A minibinder against an S-adenosyl-l-methionine hydroxide adenosyltransferase domain

This site asks one small protein to handle several kinds of chemistry at once. Methionine and isoleucine side chains offer greasy surface, acidic residues lie close by, and exposed backbone groups need new hydrogen-bond partners wherever a binder displaces water. The target is an S-adenosyl-l-methionine hydroxide adenosyltransferase C-terminal domain-containing protein from Planctomycetia, and the binder has 63 residues. All binding effects described here are predicted from computed structures, and none is measured.

Target sequence: MPGKIEGTIVAFSSDGNLVSDIPNSSLAGAPRGENVLIACDEHETIGLFEPGHGQPDMTLLALLGESGFLELTIVSDSAKIMLGVSRGTPIVVKW

Starting binder: MNEYAVKQVIFLQNRLRQFPGKREEVVERYRDQFFRVSKKNADLSDAEIRRIVEEVIAVALAQ

Co-folded model of the target and the binder:
Amino acid sequence: MPGKIEGTIVAFSSDGNLVSDIPNSSLAGAPRGENVLIACDEHETIGLFEPGHGQPDMTLLALLGESGFLELTIVSDSAKIMLGVSRGTPIVVKW
Amino acid sequence: MNEYAVKQVIFLQNRLRQFPGKREEVVERYRDQFFRVSKKNADLSDAEIRRIVEEVIAVALAQ
């Protein structure tokens, strides 16, 4: 079933992740493979990932964060610094 | 090439791998974002930022 969820970047984690207001639970119906597109500002990424994902350094990921909310992370770096995204920026998840 | 630029090359290469059918779009988005972020965070002229981003792009595409 196709879907779309819209949210907003509301915080930055201590690791520099962009923390949204989209609860991980709201994404329970979304596929866990490559069929999910996440867009924030001019940045896109595909796939929803969980902690322990094993993706390479410097990879932009949509992470089902331990905070309970969807986050954008760059593996081993700061998404806040690298992407320059502000609080209040929209984030869209589509599948 | 300094450590920052090497990280930028790796970042862009990962983006290109993730979207292989959209290489020009990925590069254009990266160029615009790099410029915007660099103006916000660095004390560099527009020309210097442009020179750096084009070098990163060239290196990323060569590999």

The binder's first helix lays K7, I10 and F11 against target M58, while N14, R15 and Q18 form hydrogen bonds. The following loop and second helix face target residues E42 to I46. Each round mutates the baseline, meaning the best design so far.

Round 1 makes F11->N/N14->W in the first helix and scores far below the baseline. Binder F11 normally rests against target M58, I74 and M82, and binder N14 hydrogen-bonds to target T59 and the backbone of D57 and M58. The variant cannot be placed reliably on the target. Losing either the hydrophobic ring or the small polar amide could be responsible.

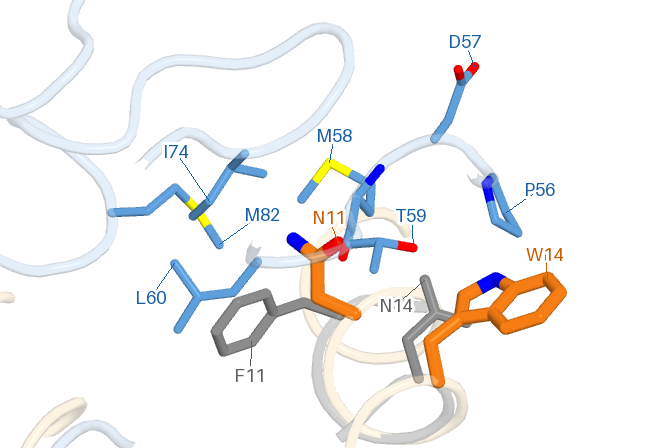
F11->N/N14->W laid onto the earlier design's pose, with old side chains gray, new ones orange, and target residues including D57, M58, T59, I74 and M82 blue. Only one of the repeated predictions is pictured each time, with dashes for its possible hydrogen bonds; the discussion ignores those that don't recur across predictions.

Round 2, Q8->H/R29->W, scores below the baseline. In the first helix, histidine lies against target M82 as glutamine does. In the second, tryptophan only grazes target E42, as does arginine. Binder Q18 also loses its packing against target I46. Removing a positive charge near an acidic surface may hurt, but this pair does not separate the two effects.

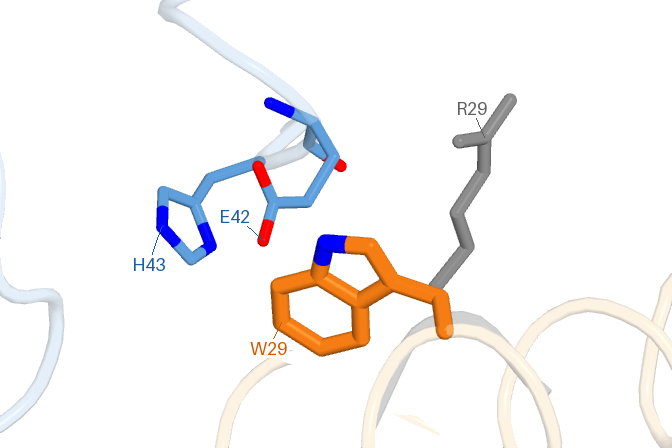
R29->W beside target E42 and H43.

Round 3 tests F11->Y, which scores above the baseline and is kept. The tyrosine ring meets the same target residues as phenylalanine: M58, I74 and M82. Its hydroxyl might suit a partly exposed edge of this hydrophobic patch, but the contacts do not explain the gain.

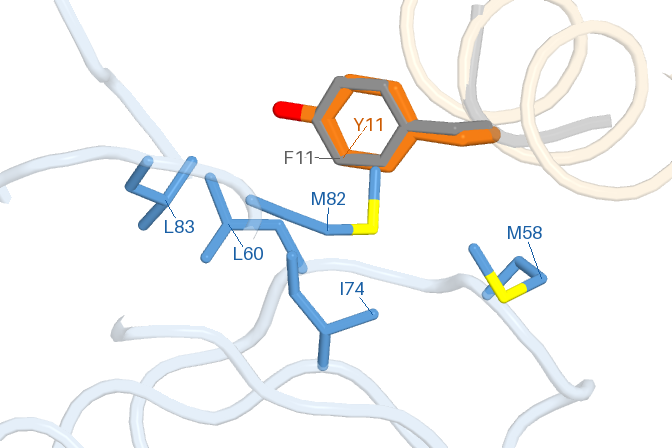
F11->Y among target M58, L60, I74, M82 and L83.

In round 4, R29->W on its own scores below the baseline. Binder R29 now hydrogen-bonds to the backbone of target E42, whereas tryptophan finds no lasting partner. Binder Q18 also loses its packing against target I46, K22 its salt bridge to target E44, and R36 its bond to the target L83 backbone. A flexible, positively charged donor seems to fit this acidic edge better than a bulky ring.

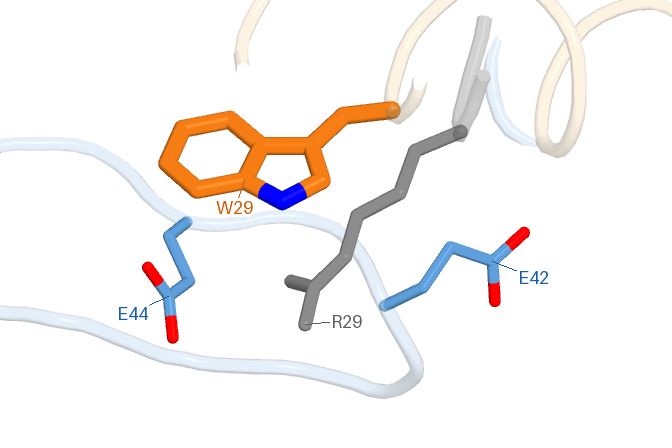
R29->W near target E42 and E44.

Q8->I, in round 5, scores below the baseline. Glutamine at this first-helix position only brushes target M82 in the current model, and isoleucine settles against it more fully. The contacts therefore leave the decline unexplained, and show that added hydrophobic contact need not improve predicted binding.

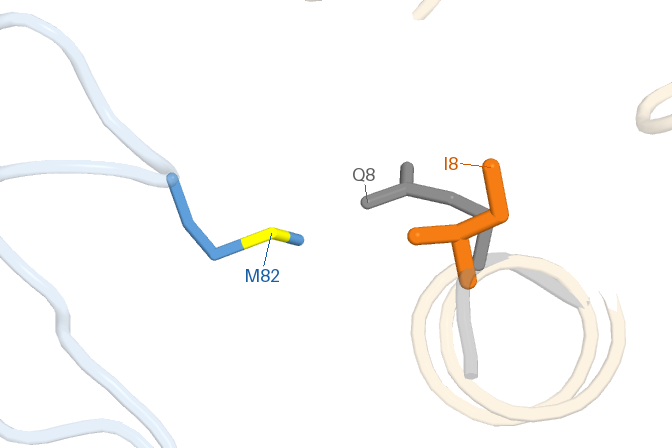
Q8->I next to target M82.

Round 6 combines I10->T/D32->R and scores above the baseline, so both mutations carry forward. Threonine preserves the first helix's contact with target M58. In the second helix, D32 has no steady partner, while arginine forms a salt bridge with target E42. Reversing a negative charge beside an acidic loop is a plausible source of the gain, although neither mutation is tested alone.

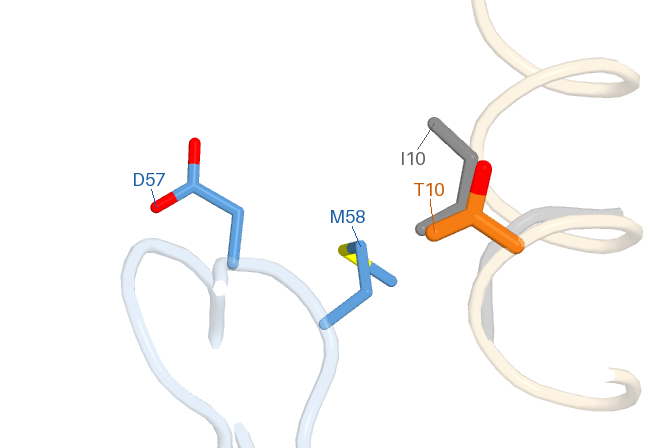
I10->T beside target D57 and M58.

With V37->M, round 7 scores above the baseline and replaces it. Valine in the second helix hardly reaches the target stretch from I81 to G84, but methionine nestles against target I81 and M82. Its longer, flexible, nonpolar chain probably closes a gap, enough to outweigh the loss of a hydrogen bond between binder Q33 and target H43.

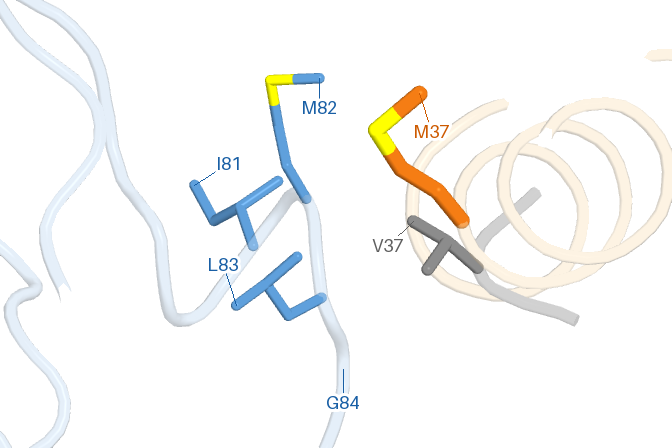
V37->M facing target I81, M82, L83 and G84.

Round 8 tries N14->W alone, and the result scores far below the baseline. Asparagine's hydrogen bonds to target T59 and the D57 and M58 backbone give way to a ring lying against target T59 and L60. The neighbors rearrange as well: binder Y11 leaves target M58 and bonds to target H43, binder R15 switches from the backbone of target E44 to that of E42, and binder Q18 loses its bond to target T45. The large indole appears to push the helix out of register where a small amide fits closely.

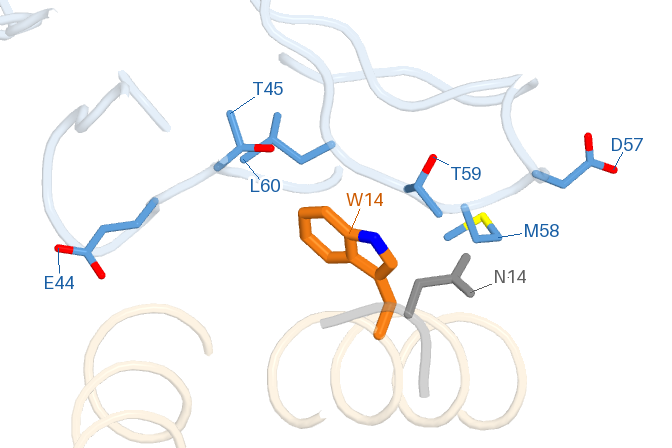
N14->W with target E44, T45 and D57 through L60.

Round 9 puts F19->D in the binder's loop and scores far below the baseline. Phenylalanine covers target L37, E44 and I46, while the aspartate variant has no dependable modelled position on the target. The mutation likely does harm twice, by stripping away nonpolar surface and by setting a negative charge beside target E44.

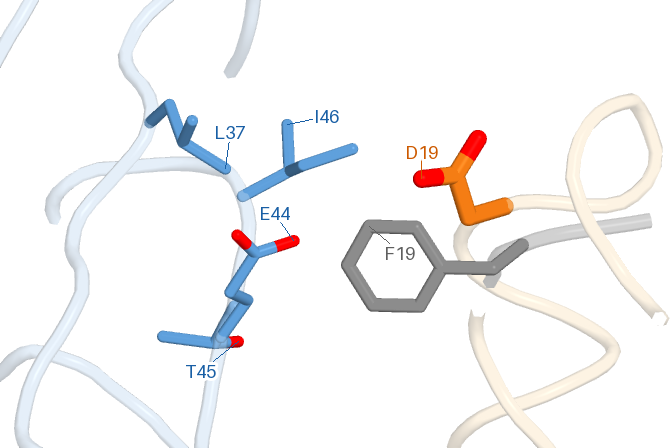
F19->D near target L37, E44, T45 and I46.

The reversion Y11->F, in round 10, scores far below the baseline. Both rings contact target M58, I74 and M82, but with phenylalanine, binder Q33 loses its hydrogen bond to the target M82 backbone. This agrees in direction with round 3 and is a larger effect. The hydroxyl may help organize nearby side chains, though it shows no direct bond to the target in the baseline.

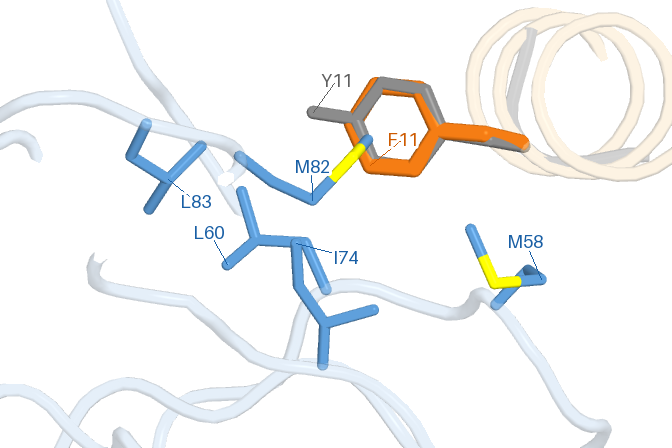
Y11->F among target M58, L60, I74, M82 and L83.

Round 11, Q18->V, scores about level with the baseline and is not adopted. Glutamine, at the end of the first helix, touches target T45 and I46 and hydrogen-bonds to both. Valine retains only nonpolar contact with target I46. Those hydrogen bonds may bring little net benefit, since polar groups must give up water to form them.

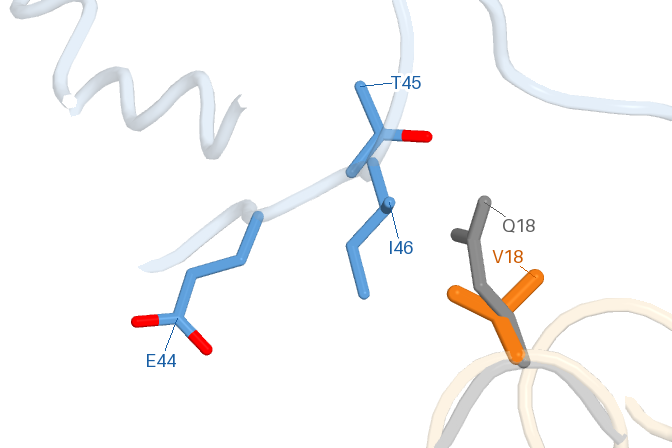
Q18->V beside target E44, T45 and I46.

In round 12, N41->Q scores much the same as the baseline, which stays in place. The extra methylene turns a glancing approach from the second helix into real contact with target I81. That contact is perhaps too peripheral to change predicted binding.

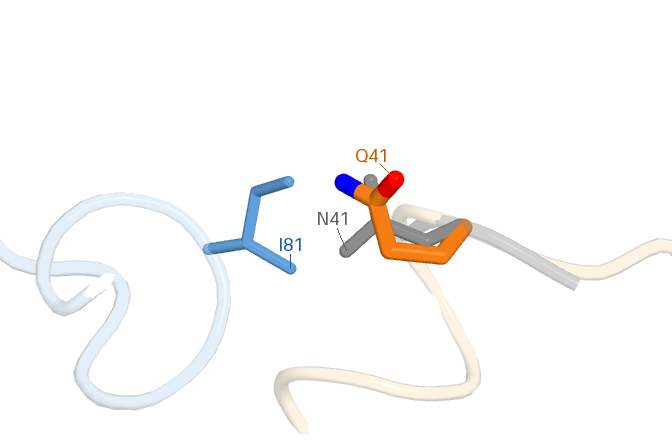
N41->Q next to target I81.

Round 13 pairs R15->P/R32->K and scores far below the baseline. Lysine keeps the salt bridge from position 32 to target E42. Binder R15 bonds to the backbone of target E44 and leans on target L60, and proline does neither. Binder N14 also loses both of its bonds to the target backbone, and Q18 its bond to target T45. Proline lacks the amide hydrogen that a helix relies on, so distortion of the first helix is the likelier cause, though the pair cannot prove it.

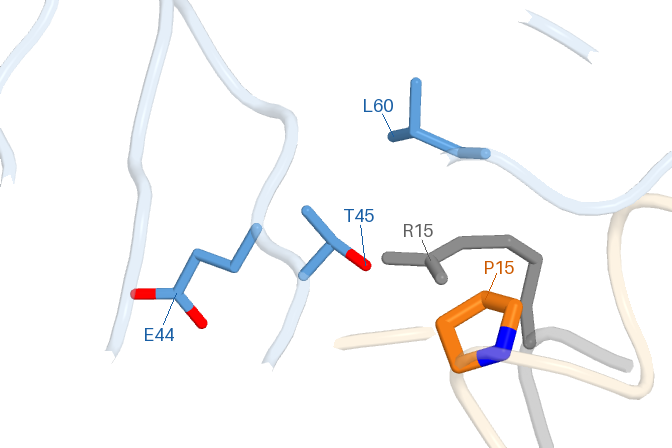
R15->P with target E44, T45 and L60.

Round 14 changes the second helix with Y30->F/Q33->T, scores roughly even with the baseline, and is set aside. Neither ring at position 30 holds a contact with the target. Binder Q33 spans target H43 and M82 and bonds to the M82 backbone, whereas threonine stays against H43 and bonds to target E42. Binder M37 meanwhile shifts from target M82 to G84. The gains and losses may simply cancel.

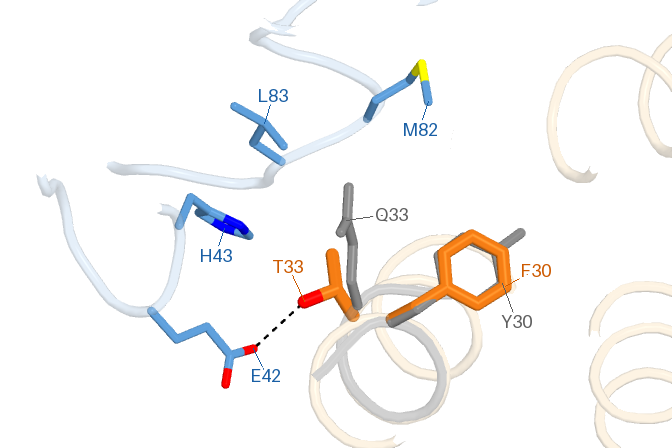
Y30->F/Q33->T near target E42, H43, M82 and L83.

Q8->Y/Q33->K, in round 15, scores far below the baseline. The new contacts look attractive: tyrosine lies against target M82, and lysine trades glutamine's hold on M82 for a salt bridge to target D41 and a bond to the target L83 backbone. However, binder Y11 loses target M58 and binder M37 loses target I81. The new interactions seem to come at the expense of more valuable hydrophobic packing, and either mutation could be the cause.

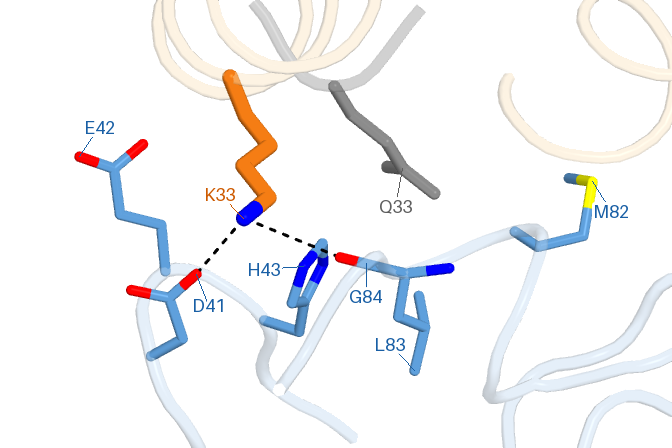
Q33->K with target D41 through H43 and M82 through G84.

Round 16 introduces T10->F and scores on a par with the baseline, so threonine remains. Phenylalanine touches target M58, as threonine and isoleucine do, while binder N14 loses its bond to the target D57 backbone. Position 10 apparently accepts quite different side chains, with no clear reward for extra bulk.

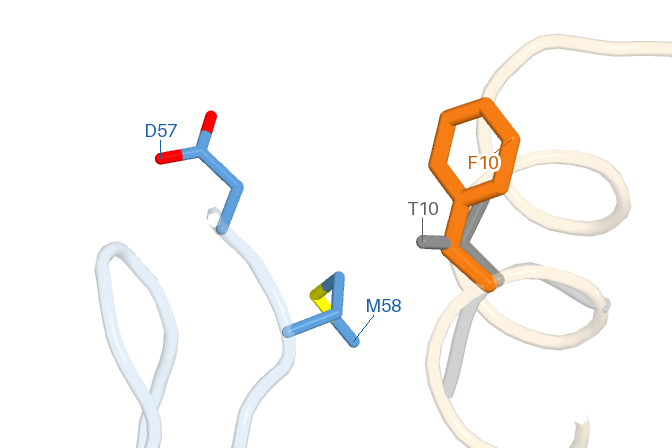
T10->F beside target D57 and M58.

In round 17, M37->K scores far below the baseline. Lysine still lies along target M82 and even bonds to its backbone, but it gives up methionine's contact with target I81. Binder Q33 loses its own bond to that backbone, and binder Q18 stops packing against target T45 and I46. Since the two side chains have similar reach, this patch seems to need nonpolar character as well as length.

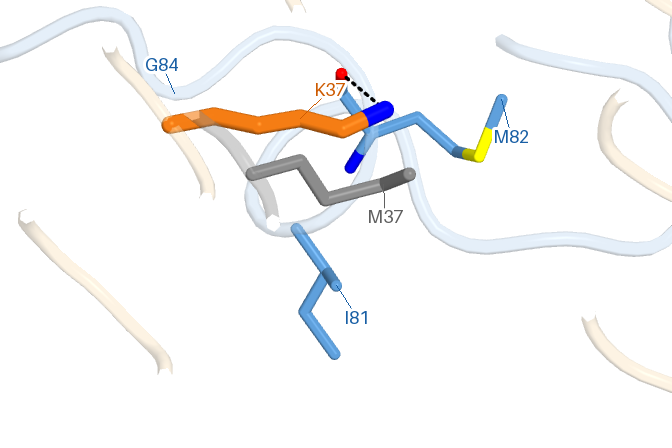
M37->K facing target I81, M82 and G84.

Round 18 makes Y4->E/F19->L, which scores above the baseline, and both mutations are retained. Position 4, in the first helix, has no steady target contact before or after. In the loop, leucine keeps phenylalanine's contacts with target E44 and I46 but not L37. Binder Q18 gives up its packing against target T45 and I46, and its backbone partner changes from target I46 to L60. A smaller hydrophobe may let this end of the helix settle differently, or glutamate may help the helix itself, and the two effects cannot be told apart.

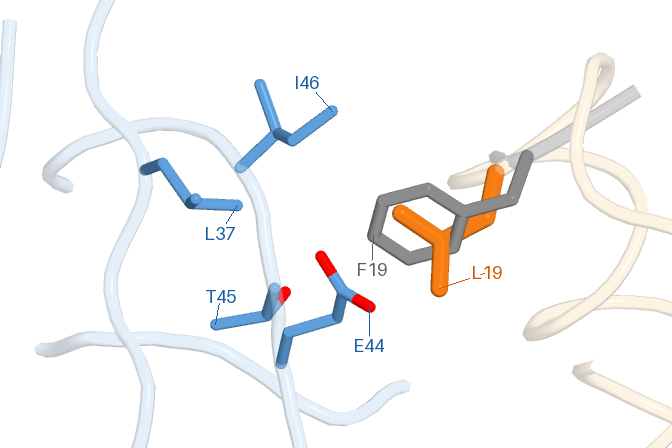
F19->L near target L37, E44, T45 and I46.

Round 19, Y30->F/M37->V, scores below the baseline. Position 30 again makes no lasting contact, and valine only skims the target surface where methionine engages I81 and M82. Round 7 isolates the opposite change at position 37, so the shortened side chain is the probable cause.

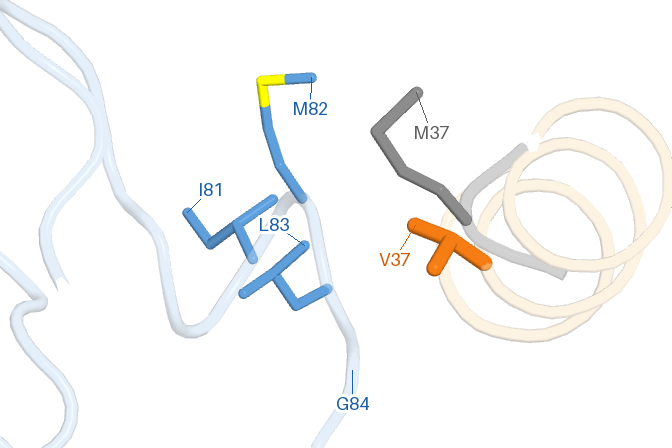
M37->V facing target I81, M82, L83 and G84.

The best design is the one from round 18, carrying Y4->E/I10->T/F11->Y/F19->L/D32->R/V37->M. It scores far above the starting binder, and its interface is predicted with confidence.

Final binder: MNEEAVKQVTYLQNRLRQLPGKREEVVERYRRQFFRMSKKNADLSDAEIRRIVEEVIAVALAQ

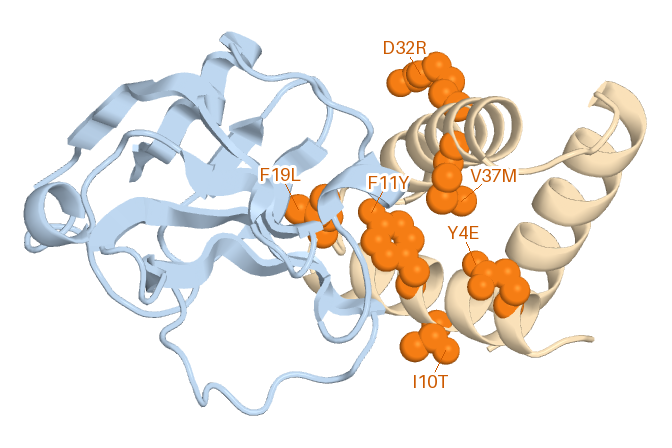
The whole final complex, with the target pale blue, the binder pale orange, and side chains that differ from the start as orange spheres.

The predictions favor a binder that combines hydrophobic packing with closely fitted hydrogen bonds. At binder position 11 they prefer tyrosine to phenylalanine against target M58, I74 and M82. Position 37 does best with a long, nonpolar methionine reaching target I81 and M82, and position 19 with a hydrophobe such as leucine over target E44 and I46. An unbroken first helix lets the small amide of N14 bond to target D57, M58 and T59, and lets R15 reach the target E44 backbone. Around this core, the favored design sets positive side chains, K22, R29, R32 and R36, against target E42 and E44.

Binder positions 10, 18 and 41 tolerate the alternatives tried, and position 33 accepts glutamine or, alongside Y30->F, threonine. No variant that replaces glutamine at position 8 does as well as its baseline. The predictions argue against tryptophan at 14 or 29, aspartate at 19, a short or charged residue at 37, and probably proline at 15. They also disfavor new contacts that come at the cost of the packing made by binder Y11 and M37.